Student: The target is a cold shock domain-containing protein from a Poribacteria bacterium.
Target sequence: MIEKKISHLLRRTQGQIKWFDENKGYGFIISEEHYHREIFVHKSQIMDDSISLKPCQKVKFDIRQTNKGLSAVNVVPIKEWE
Starting antibody Fv, heavy then light chain, each numbered sequentially: VH: DVKLVESGGGLVKLGGSLKLSCAASGFTFSDYWMSWVRQTPEKRLELVATINPDSSITYHPDTMKGRFTISRDNAKNTLYLQMSSLKSEDTALYYCARGDDPYDTILAYWGQGTTLTVSS VL: DVVMTQTPLSLPVSLGDPASISCRSSQSLVAGPFGDSLHWYLQKPGQSPKLLIYKASNRASGVPDKFSGSGSGTDFTLKISRVEAEDQGVYFCSQNYKGRPTFGGGTKLEIK

Structure prediction before any mutation:
């Protein structure tokens, strides 16, 4: 079941920051595509130095399997203008 | 086999412009981060620019910012570096490099480089 | 920018002796579940750099086990257990934290 849902994860998926702890250097993203699944994110994968990672900030990212589970990589903010 | 072939180097006057190209083959080019790294006459290695697969993430060090622009054409399997306002310190061997896997910039594959010489 | 400081800059060694190269970063390279964002390259004369060690301690494909990497955070070491003539060249450490590689100044290893 989990592996089948993981196979539907696409590069450049979207979600929003649930929380991020600046002191610990990690947090979680709520994925929009998978029943609001929580995806771990480490500060090393936040690719925009100028953005504060506050709850509800919309983000675009890839999902990578690691030894410790799913992790978000290459995380960038989604700009609200169009 | 992964193959990266740089071209477009040469002799250019101070303040001039030049566009480098890197032809890629042997892998799905559109899946990978690509980088330009230069080696100075003193043999120091310096990142010039990096770009992710869909060009949504680019980075240029402050010393290159505003003068150099990385780009890619995934339909042509080609990486580019547009250089302008060239200075003598830009004289170097310019390498095209590919990341280790689609998600990172561990530069595992390097071309042979193309030489830029900036003369007064 | 993350500054990488490499020592020594020149490393003459006798054939068959061990060699050790130090690399320090201006900030922690710890990347959580991805390990440390520290890598080692060897550039032999007339060649492009070749990846030797990735993520501090993992040997790249085809790299002999006489090469070993260690360290974490900001302090890293490359060791060569028995230096041979084919090991001559310039060794570079490199970090790629947040996809923004920077390189150490290099260590020229020569048989004396």
């Amino acid at each position: 079941m989990i592996e089948k849902k993981i196979s539907h994860l696409l590069r450049r998926t979207q979600g929003q920051i649930k929380w991020f702890d600046e002191n610990k250097g990690y947090g979680f993203i709520i994925s929009e595509e998978h029943y609001h699944r929580e995806i771990f994110v480490h500060k090393s994968q936040i690719m925009d130095d100028s953005i504060s990672l506050k709850p509800c900030q919309k983000v675009k990212f890839d999902i990578r399997q690691t030894n410790k589970g799913l992790s978000a990589v290459n995380v960038v903010p989604i700009k609200e203008w169009e | 086999d992964v193959k990266l072939v740089e071209s477009g180097g040469g002799l250019v006057k101070l303040g001039g412009s030049l566009k480098l190209s890197c032809a890629a083959s042997g892998f799905t080019f559109s899946d990978y981060w690509m980088s330009w790294v230069r080696q100075t006459p003193e043999k120091r290695l310096e990142l010039v620019a990096t770009i992710n697969p869909d060009s949504s993430i680019t980075y240029h060090p402050d010393t290159m910012k505003g003068r150099f622009t990385i780009s890619r054409d995934n339909a042509k399997n080609t990486l580019y570096l547009q250089m302008s306002s060239l200075k003598s310190e830009d004289t170097a061997l310019y390498y095209c490099a590919r990341g280790d896997d689609p998600y990172d910039t561990i530069l595992a594959y390097w071309g042979q480089g193309t030489t830029l010489t900036v003369s007064s | 920018d993350v500054v990488m400081t490499q020592t020594p800059l020149s490393l003459p060694v006798s054939l068959g002796d061990p060699a050790s190269i130090s690399c320090r970063s201006s900030q922690s390279l710890v990347a959580g579940p991805f390990g440390d964002s520290l890598h080692w390259y060897l550039q032999k004369p007339g060649q492009s750099p070749k990846l030797l060690i990735y993520k501090a301690s993992n040997r790249a494909s085809g790299v002999p086990d006489k090469f070993s990497g260690s360290g974490s955070g900001t302090d890293f070491t490359l060791k060569i257990s028995r230096v041979e003539a084919e090991d001559q060249g310039v060794y570079f450490c490199s970090q790629n934290y947040k996809g923004r590689p920077t390189f150490g100044g290099g260590t020229k290893l020569e048989i004396k």

Tutor: Structures and binding effects here are all computed, not measured, and could be wrong.

Student: Take heavy Y103R first, in CDR-H3. What does swapping that aromatic residue for a charged one do?

Tutor: It is predicted to destabilize the complex. In the starting design, heavy Tyr103 packs against target Asp62, Arg64 and Val73, and its backbone hydrogen-bonds to Asn74. Arg103 keeps the backbone bond and adds a side-chain bond to the backbone of Ile63, but it packs only on Arg64. Placing one positive charge beside another probably costs binding, as does the lost packing. The starting design stays the reference.

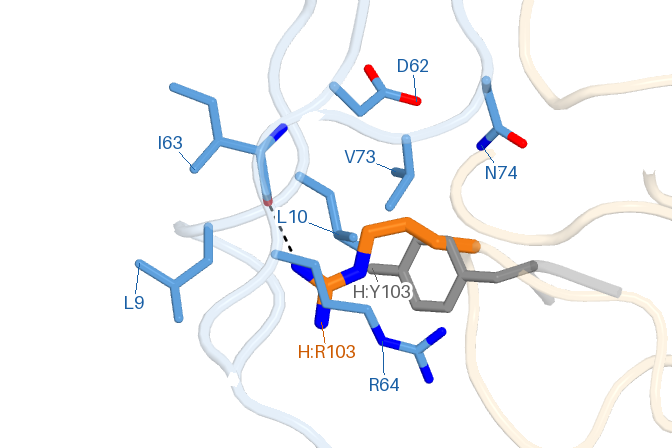
Heavy Y103R, with the old side chain in gray, the new one in orange and target residues, including Asp62, Arg64, Val73 and Asn74, in blue. Only one of the repeated predictions is pictured each time, with dashes for its possible hydrogen bonds; the text goes by what most predictions agree on, which may be fewer bonds.

Student: Next is a four-part variant: heavy D54N + light A31F + light G32S + light R100T. These sit in CDR-H2, CDR-L1 twice, and CDR-L3.

Tutor: Computed binding goes down sharply. Before the change, heavy Asp54 only grazes target Arg12, and light Ala31 does little more at His42 and Ser44. Light Gly32 gives a backbone hydrogen bond to His42. Light Arg100 does more, with a side-chain bond to the backbone of Met47 and a salt bridge to Asp49. The model places none of the new residues reliably, so their contacts can't be read. Uncharged threonine cannot form that salt bridge, which may matter, but the four effects can't be separated. The reference is unchanged.

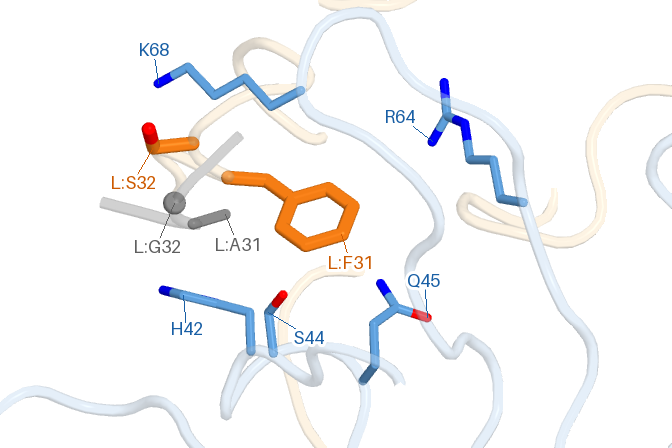
Light A31F and G32S, shown with target His42, Ser44, Gln45, Arg64 and Lys68.

Student: What about heavy P53R + light R100D? One is in CDR-H2, the other back at that CDR-L3 arginine.

Tutor: A large predicted loss again, and the reference stands. Heavy Pro53 has only a marginal contact with target Arg11, while light Arg100 holds Met47 and Asp49 as before. Neither new side chain gets a trustworthy position. Each replacement puts a charge near a like charge on the target, arginine by Arg11 and aspartate by Asp49, so repulsion is a reasonable suspicion. How much each contributes is unknown.

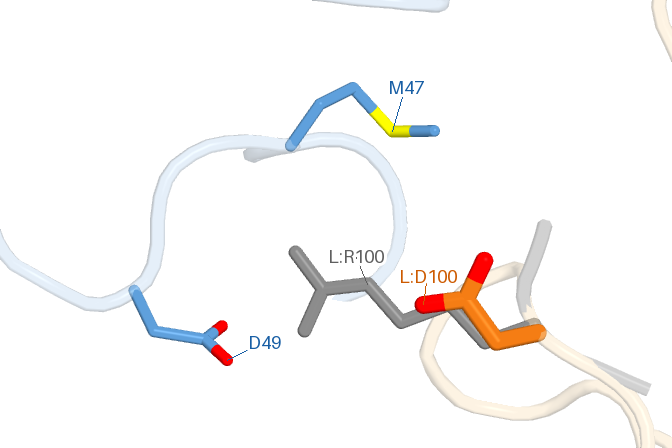
Light R100D laid onto the earlier design's pose, near target Met47 and Asp49.

Student: Light G99Y puts a large aromatic side chain in CDR-L3, where there was none.

Tutor: Computed binding stays about level, so the reference is kept. Light Gly99 just reaches target Met47. Tyr99 packs on Gln45, Met47 and Asn74 and hydrogen-bonds to Gln45 and Asn74. Meanwhile, heavy Tyr103 loses its packing on Val73 and its backbone bond to Asn74. The gains and losses may roughly cancel.

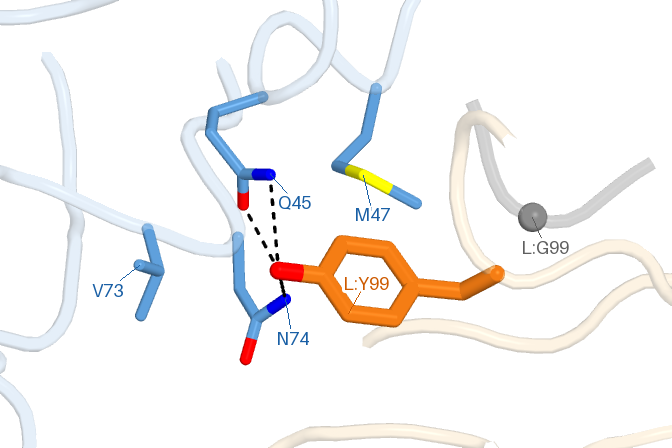
Light G99Y beside target Gln45, Met47, Val73 and Asn74.

Student: Then light G32N alone, in CDR-L1?

Tutor: This one is predicted to destabilize the complex, and it is not carried forward. Gly32's backbone hydrogen bond to target His42 disappears, and Asn32 makes only faint contact with Phe40 and His42. Light Phe34 does gain packing on Arg64. A likely reason for the loss is that a side chain at this spot disturbs the close backbone approach that glycine allows.

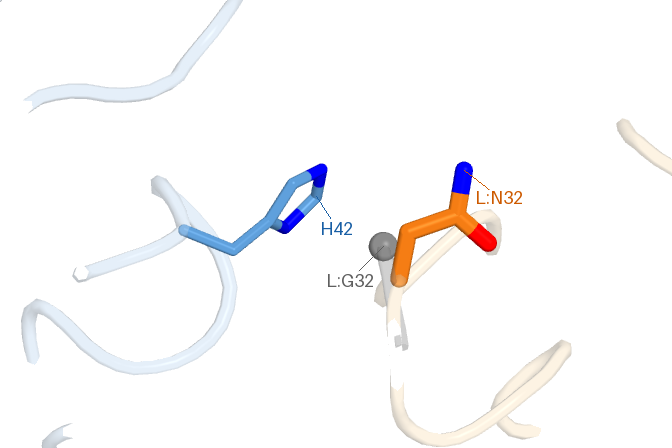
Light G32N near target His42.

Student: Heavy T105N exchanges one small polar residue for another in CDR-H3.

Tutor: The complex is predicted to be more stable with it, so the variant carrying Asn105 becomes the reference. The contacts don't explain why. Neither Thr105 nor Asn105 steadily touches the target, and the salt bridge from heavy Asp104 to target Arg64 is actually lost.

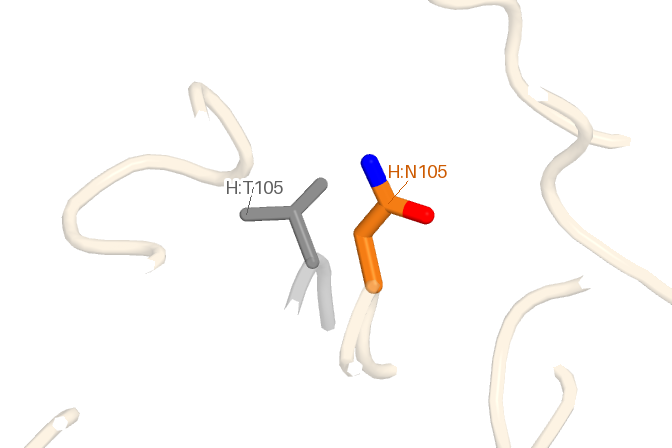
Heavy T105N, with no target residue close enough to be drawn.

Student: With Asn105 in place, try light Y97R, in CDR-L3.

Tutor: Computed binding falls a long way, and the reference holds. Light Tyr97 packs on target Ser44, whereas Arg97 has no dependable placement. Losing the aromatic ring is a plausible cause, though there is no clear interface to confirm it.

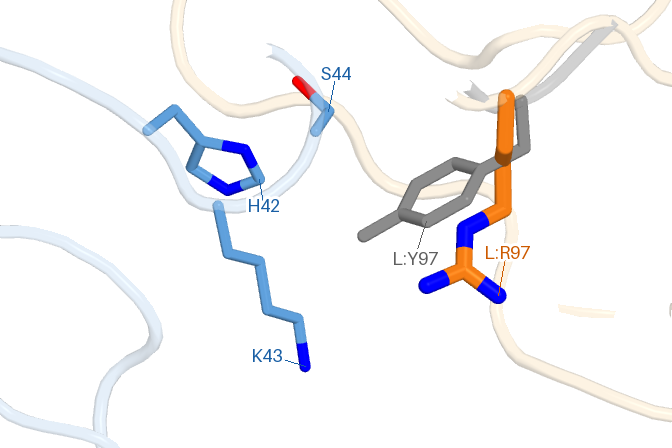
Light Y97R near target His42, Lys43 and Ser44.

Student: Now heavy Y103R + light G32N + light Y54G + light Y97D. Tyr54 is a framework residue, and the others are positions we've met.

Tutor: Predicted binding is far weaker, so nothing is adopted. The reference has heavy Tyr103 on target Asp62, Arg64 and Val73, light Gly32 bonded to His42, and light Tyr97 on Ser44. Light Tyr54 has no steady target contact. None of the four replacements is placed with confidence. Y103R and G32N each lowered computed binding alone, and Y97D removes another aromatic ring, but this variant can't divide the loss among them.

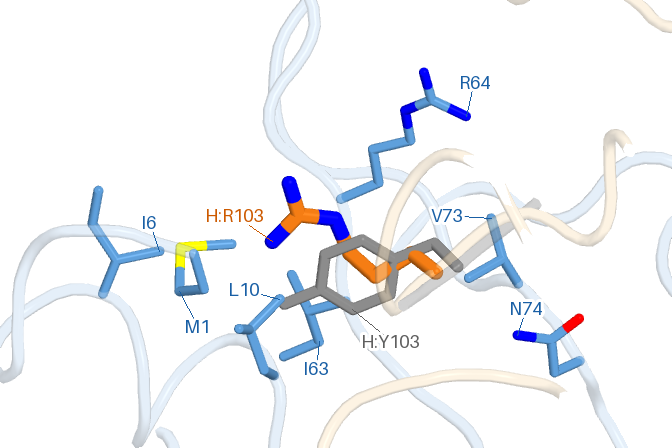
Heavy Y103R, drawn with target residues including Ile63, Arg64, Val73 and Asn74.

Student: And heavy D104Y + light R100I, one change in CDR-H3 and one in CDR-L3?

Tutor: The pair is predicted to destabilize the complex strongly; the reference remains. Heavy Asp104 is only marginally in contact with target Arg64, while Tyr104 packs on it and hydrogen-bonds to it. On the light chain, Ile100 gives up Arg100's bond to the Met47 backbone and its salt bridge to Asp49, keeping a faint touch on Met47. Light Pro33, Phe34 and Lys98 also lose some packing. Isoleucine's lack of charge probably hurts beside Asp49, though the two edits came together.

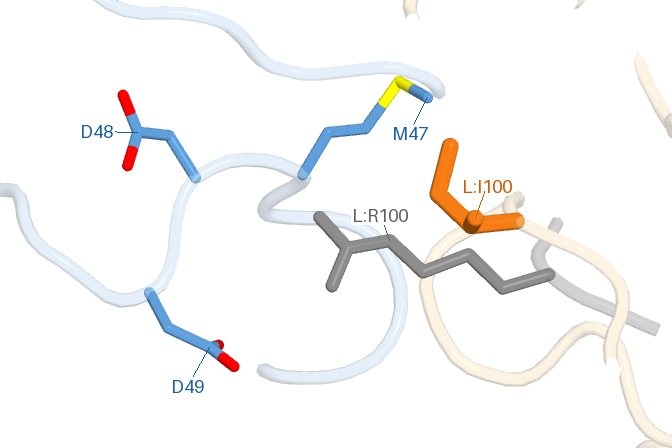
Light R100I near target Met47, Asp48 and Asp49.

Student: Here is another group: heavy T58I + heavy N105T + light N96D + light G99P. N105T restores the starting threonine.

Tutor: Computed binding goes down, and Asn105 stays in the reference. Only light position 99 meets the target: Pro99 packs on Met47, where Gly99 barely reached. The other three positions lack steady target contacts before and after. Elsewhere, light Arg100 loses its salt bridge to Asp49, and heavy Trp33 and Ile57 lose packing on Met47. The lost salt bridge may contribute, but no single replacement can be blamed.

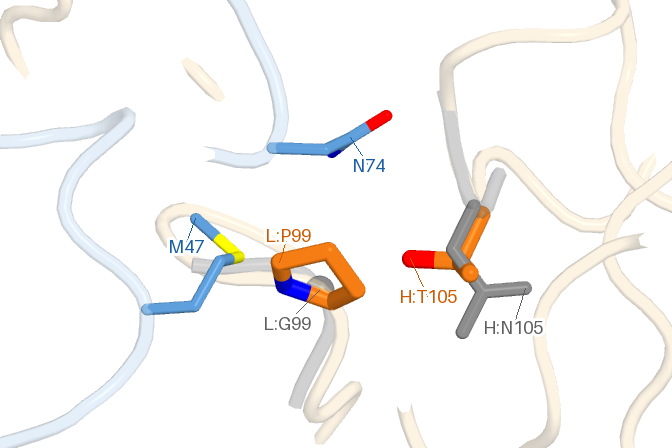
Light G99P and heavy N105T, with target Met47 and Asn74.

Student: Light G32R brings a long, charged side chain to that CDR-L1 glycine.

Tutor: It is predicted to destabilize the complex by a wide margin, so the reference keeps Gly32. Arg32 packs on target Phe40 and His42, but the backbone bond to His42 is gone. So are heavy Asp101's salt bridge to Arg64 and heavy Tyr103's packing on Asp62. Arginine's bulk probably pushes the partners out of their earlier fit.

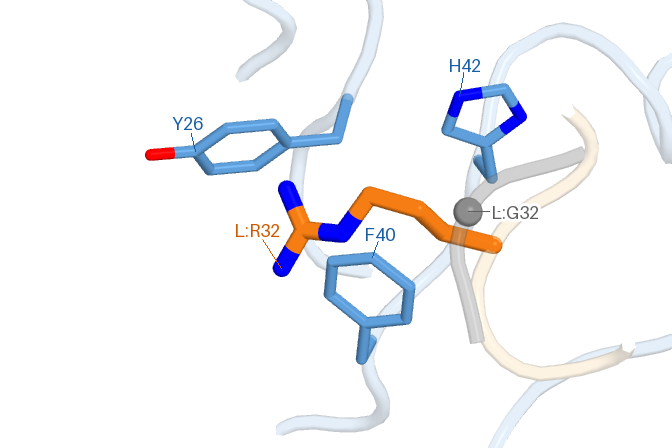
Light G32R beside target Tyr26, Phe40 and His42.

Student: What happens with heavy D100L + light P101I, in CDR-H3 and CDR-L3?

Tutor: Computed binding goes up, and both replacements enter the reference. Neither position steadily touches the target, before or after. Heavy Asp104 regains its salt bridge to target Arg64, and light Pro33 now packs on His42. Those contacts may help, but they don't show which replacement matters.

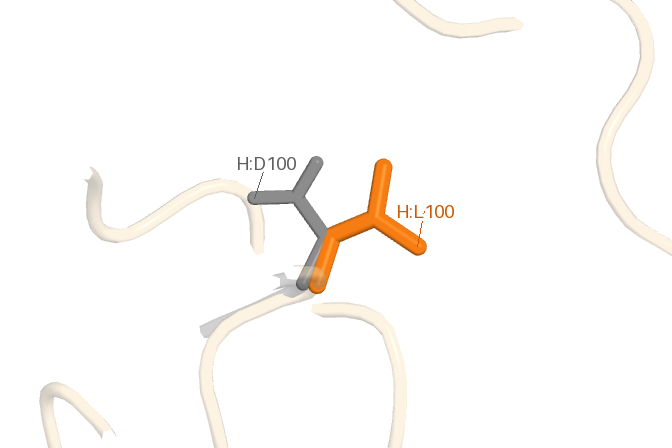
Heavy D100L, with no target residue close enough to be drawn.

Student: Heavy Y103W keeps an aromatic ring at the center of CDR-H3.

Tutor: It is predicted to be nearly neutral, and Tyr103 is retained. In this reference, Tyr103 packs on target Arg11, Asp62, Arg64 and Val73. Trp103 keeps Arg64, Val73 and the backbone bond to Asn74, but loses Arg11 and Asp62. Its aromatic character may explain why it is tolerated better than arginine.

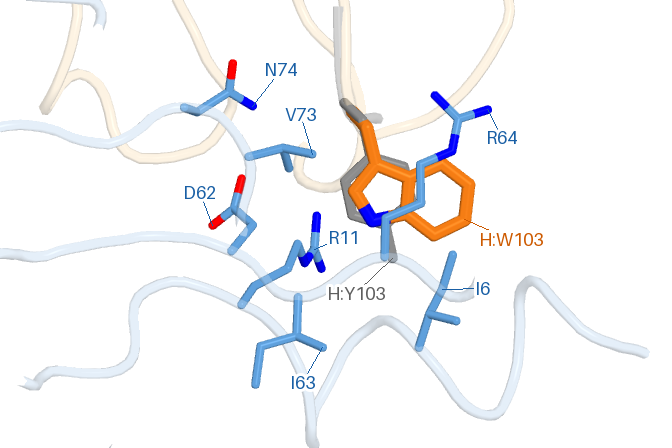
Heavy Y103W among target residues including Arg11, Asp62, Arg64, Val73 and Asn74.

Student: Next, heavy D54E + light V30E + light F34L + light G99K, spread over CDR-H2, CDR-L1 and CDR-L3.

Tutor: Together they are predicted to stabilize the complex, and all four are carried forward. Heavy Asp54 pairs with target Arg12; Glu54 still packs there but forms its salt bridge with Arg11, despite sitting near Asp62's like charge. Light Lys99 packs on Met47 and hydrogen-bonds to Asn74, where Gly99 did little. Leu34 keeps Phe34's packing on Gln45, Arg64 and Val73 but loses Thr66 and Ser71. Glu30, like Val30, stays at the edge of contact. The negative charge beside Arg11 plausibly helps, but the gain belongs to the group.

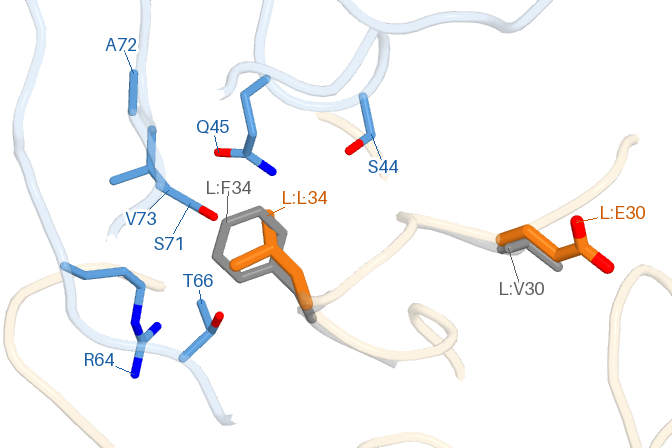
Light F34L and V30E, with target residues including Ser44, Gln45, Arg64 and Val73.

Student: Light R100G removes the arginine side chain altogether.

Tutor: Predicted binding weakens, so Arg100 stays. In this reference it hydrogen-bonds to the backbone of target Met47, and Gly100 has no side chain to do so. Around Arg11, heavy Asp31 gains a salt bridge while Glu54 loses one. The missing Met47 bond is the simplest explanation.

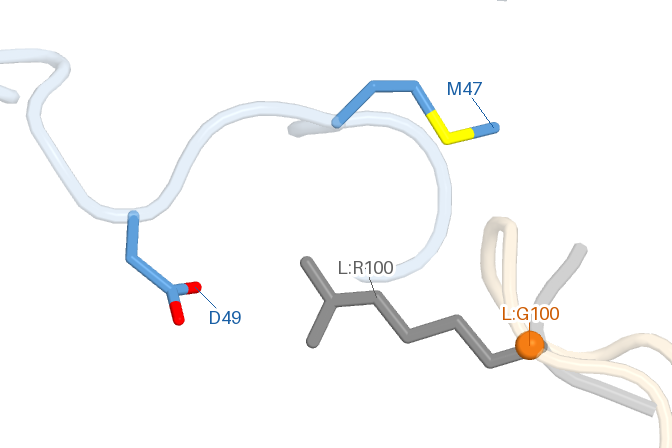
Light R100G near target Met47 and Asp49.

Student: And heavy I57T + light K99R, in CDR-H2 and CDR-L3?

Tutor: A steep drop in computed binding, so neither is kept. Heavy Ile57 packs on target Val76, while the smaller, more polar Thr57 only skims it. Light Arg99 retains Lys99's packing on Met47 and bond to Asn74. Heavy Glu54 switches its salt bridge from Arg11 to Arg12. Poorer cover over Val76 may be part of the cause, but the pair was not split.

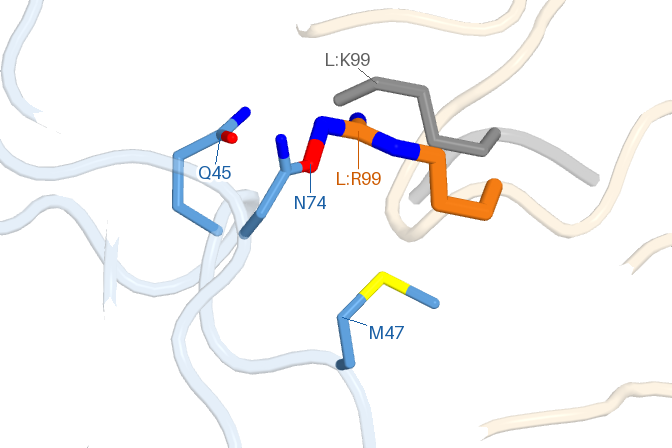
Light K99R beside target Gln45, Met47 and Asn74.

Student: So which design comes out on top?

Tutor: The reference that includes Glu54, Glu30, Leu34 and Lys99, together with the earlier Asn105, Leu100 and Ile101. It is predicted to bind far better than the start.
Final antibody Fv, heavy then light chain: VH: DVKLVESGGGLVKLGGSLKLSCAASGFTFSDYWMSWVRQTPEKRLELVATINPESSITYHPDTMKGRFTISRDNAKNTLYLQMSSLKSEDTALYYCARGLDPYDNILAYWGQGTTLTVSS VL: DVVMTQTPLSLPVSLGDPASISCRSSQSLEAGPLGDSLHWYLQKPGQSPKLLIYKASNRASGVPDKFSGSGSGTDFTLKISRVEAEDQGVYFCSQNYKKRITFGGGTKLEIK

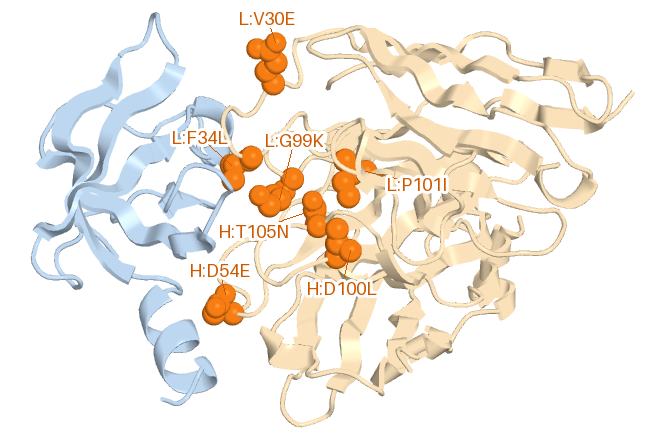
The whole final complex, with the target in pale blue, the binder in pale orange and side chains that differ from the start as orange spheres.

Student: What does this target want from a binder?

Tutor: The predictions favor an aromatic residue at heavy 103, over target Arg64 and Val73: tryptophan roughly matches tyrosine, while arginine does worse. Light 100 favors arginine, which reaches the Met47 backbone and sometimes Asp49. Glycine there is worse on its own, and threonine, aspartate and isoleucine all appear in weaker groups. Light 32 favors glycine, so avoid adding a side chain where its backbone meets His42. Light 97 favors tyrosine against Ser44; arginine is much worse, and aspartate was tested only in a group.

Other lessons are less certain. A negative residue at heavy 54 suits Arg11 and Arg12, and a hydrophobic one at heavy 57 suits Val76, but both rest on combined edits. Light 99 accepts tyrosine, and lysine belongs to a favorable group. Asparagine at heavy 105 is favored without a contact to explain it. Overall, avoid adding positive charge beside Arg64, or giving up the arginine near Asp49.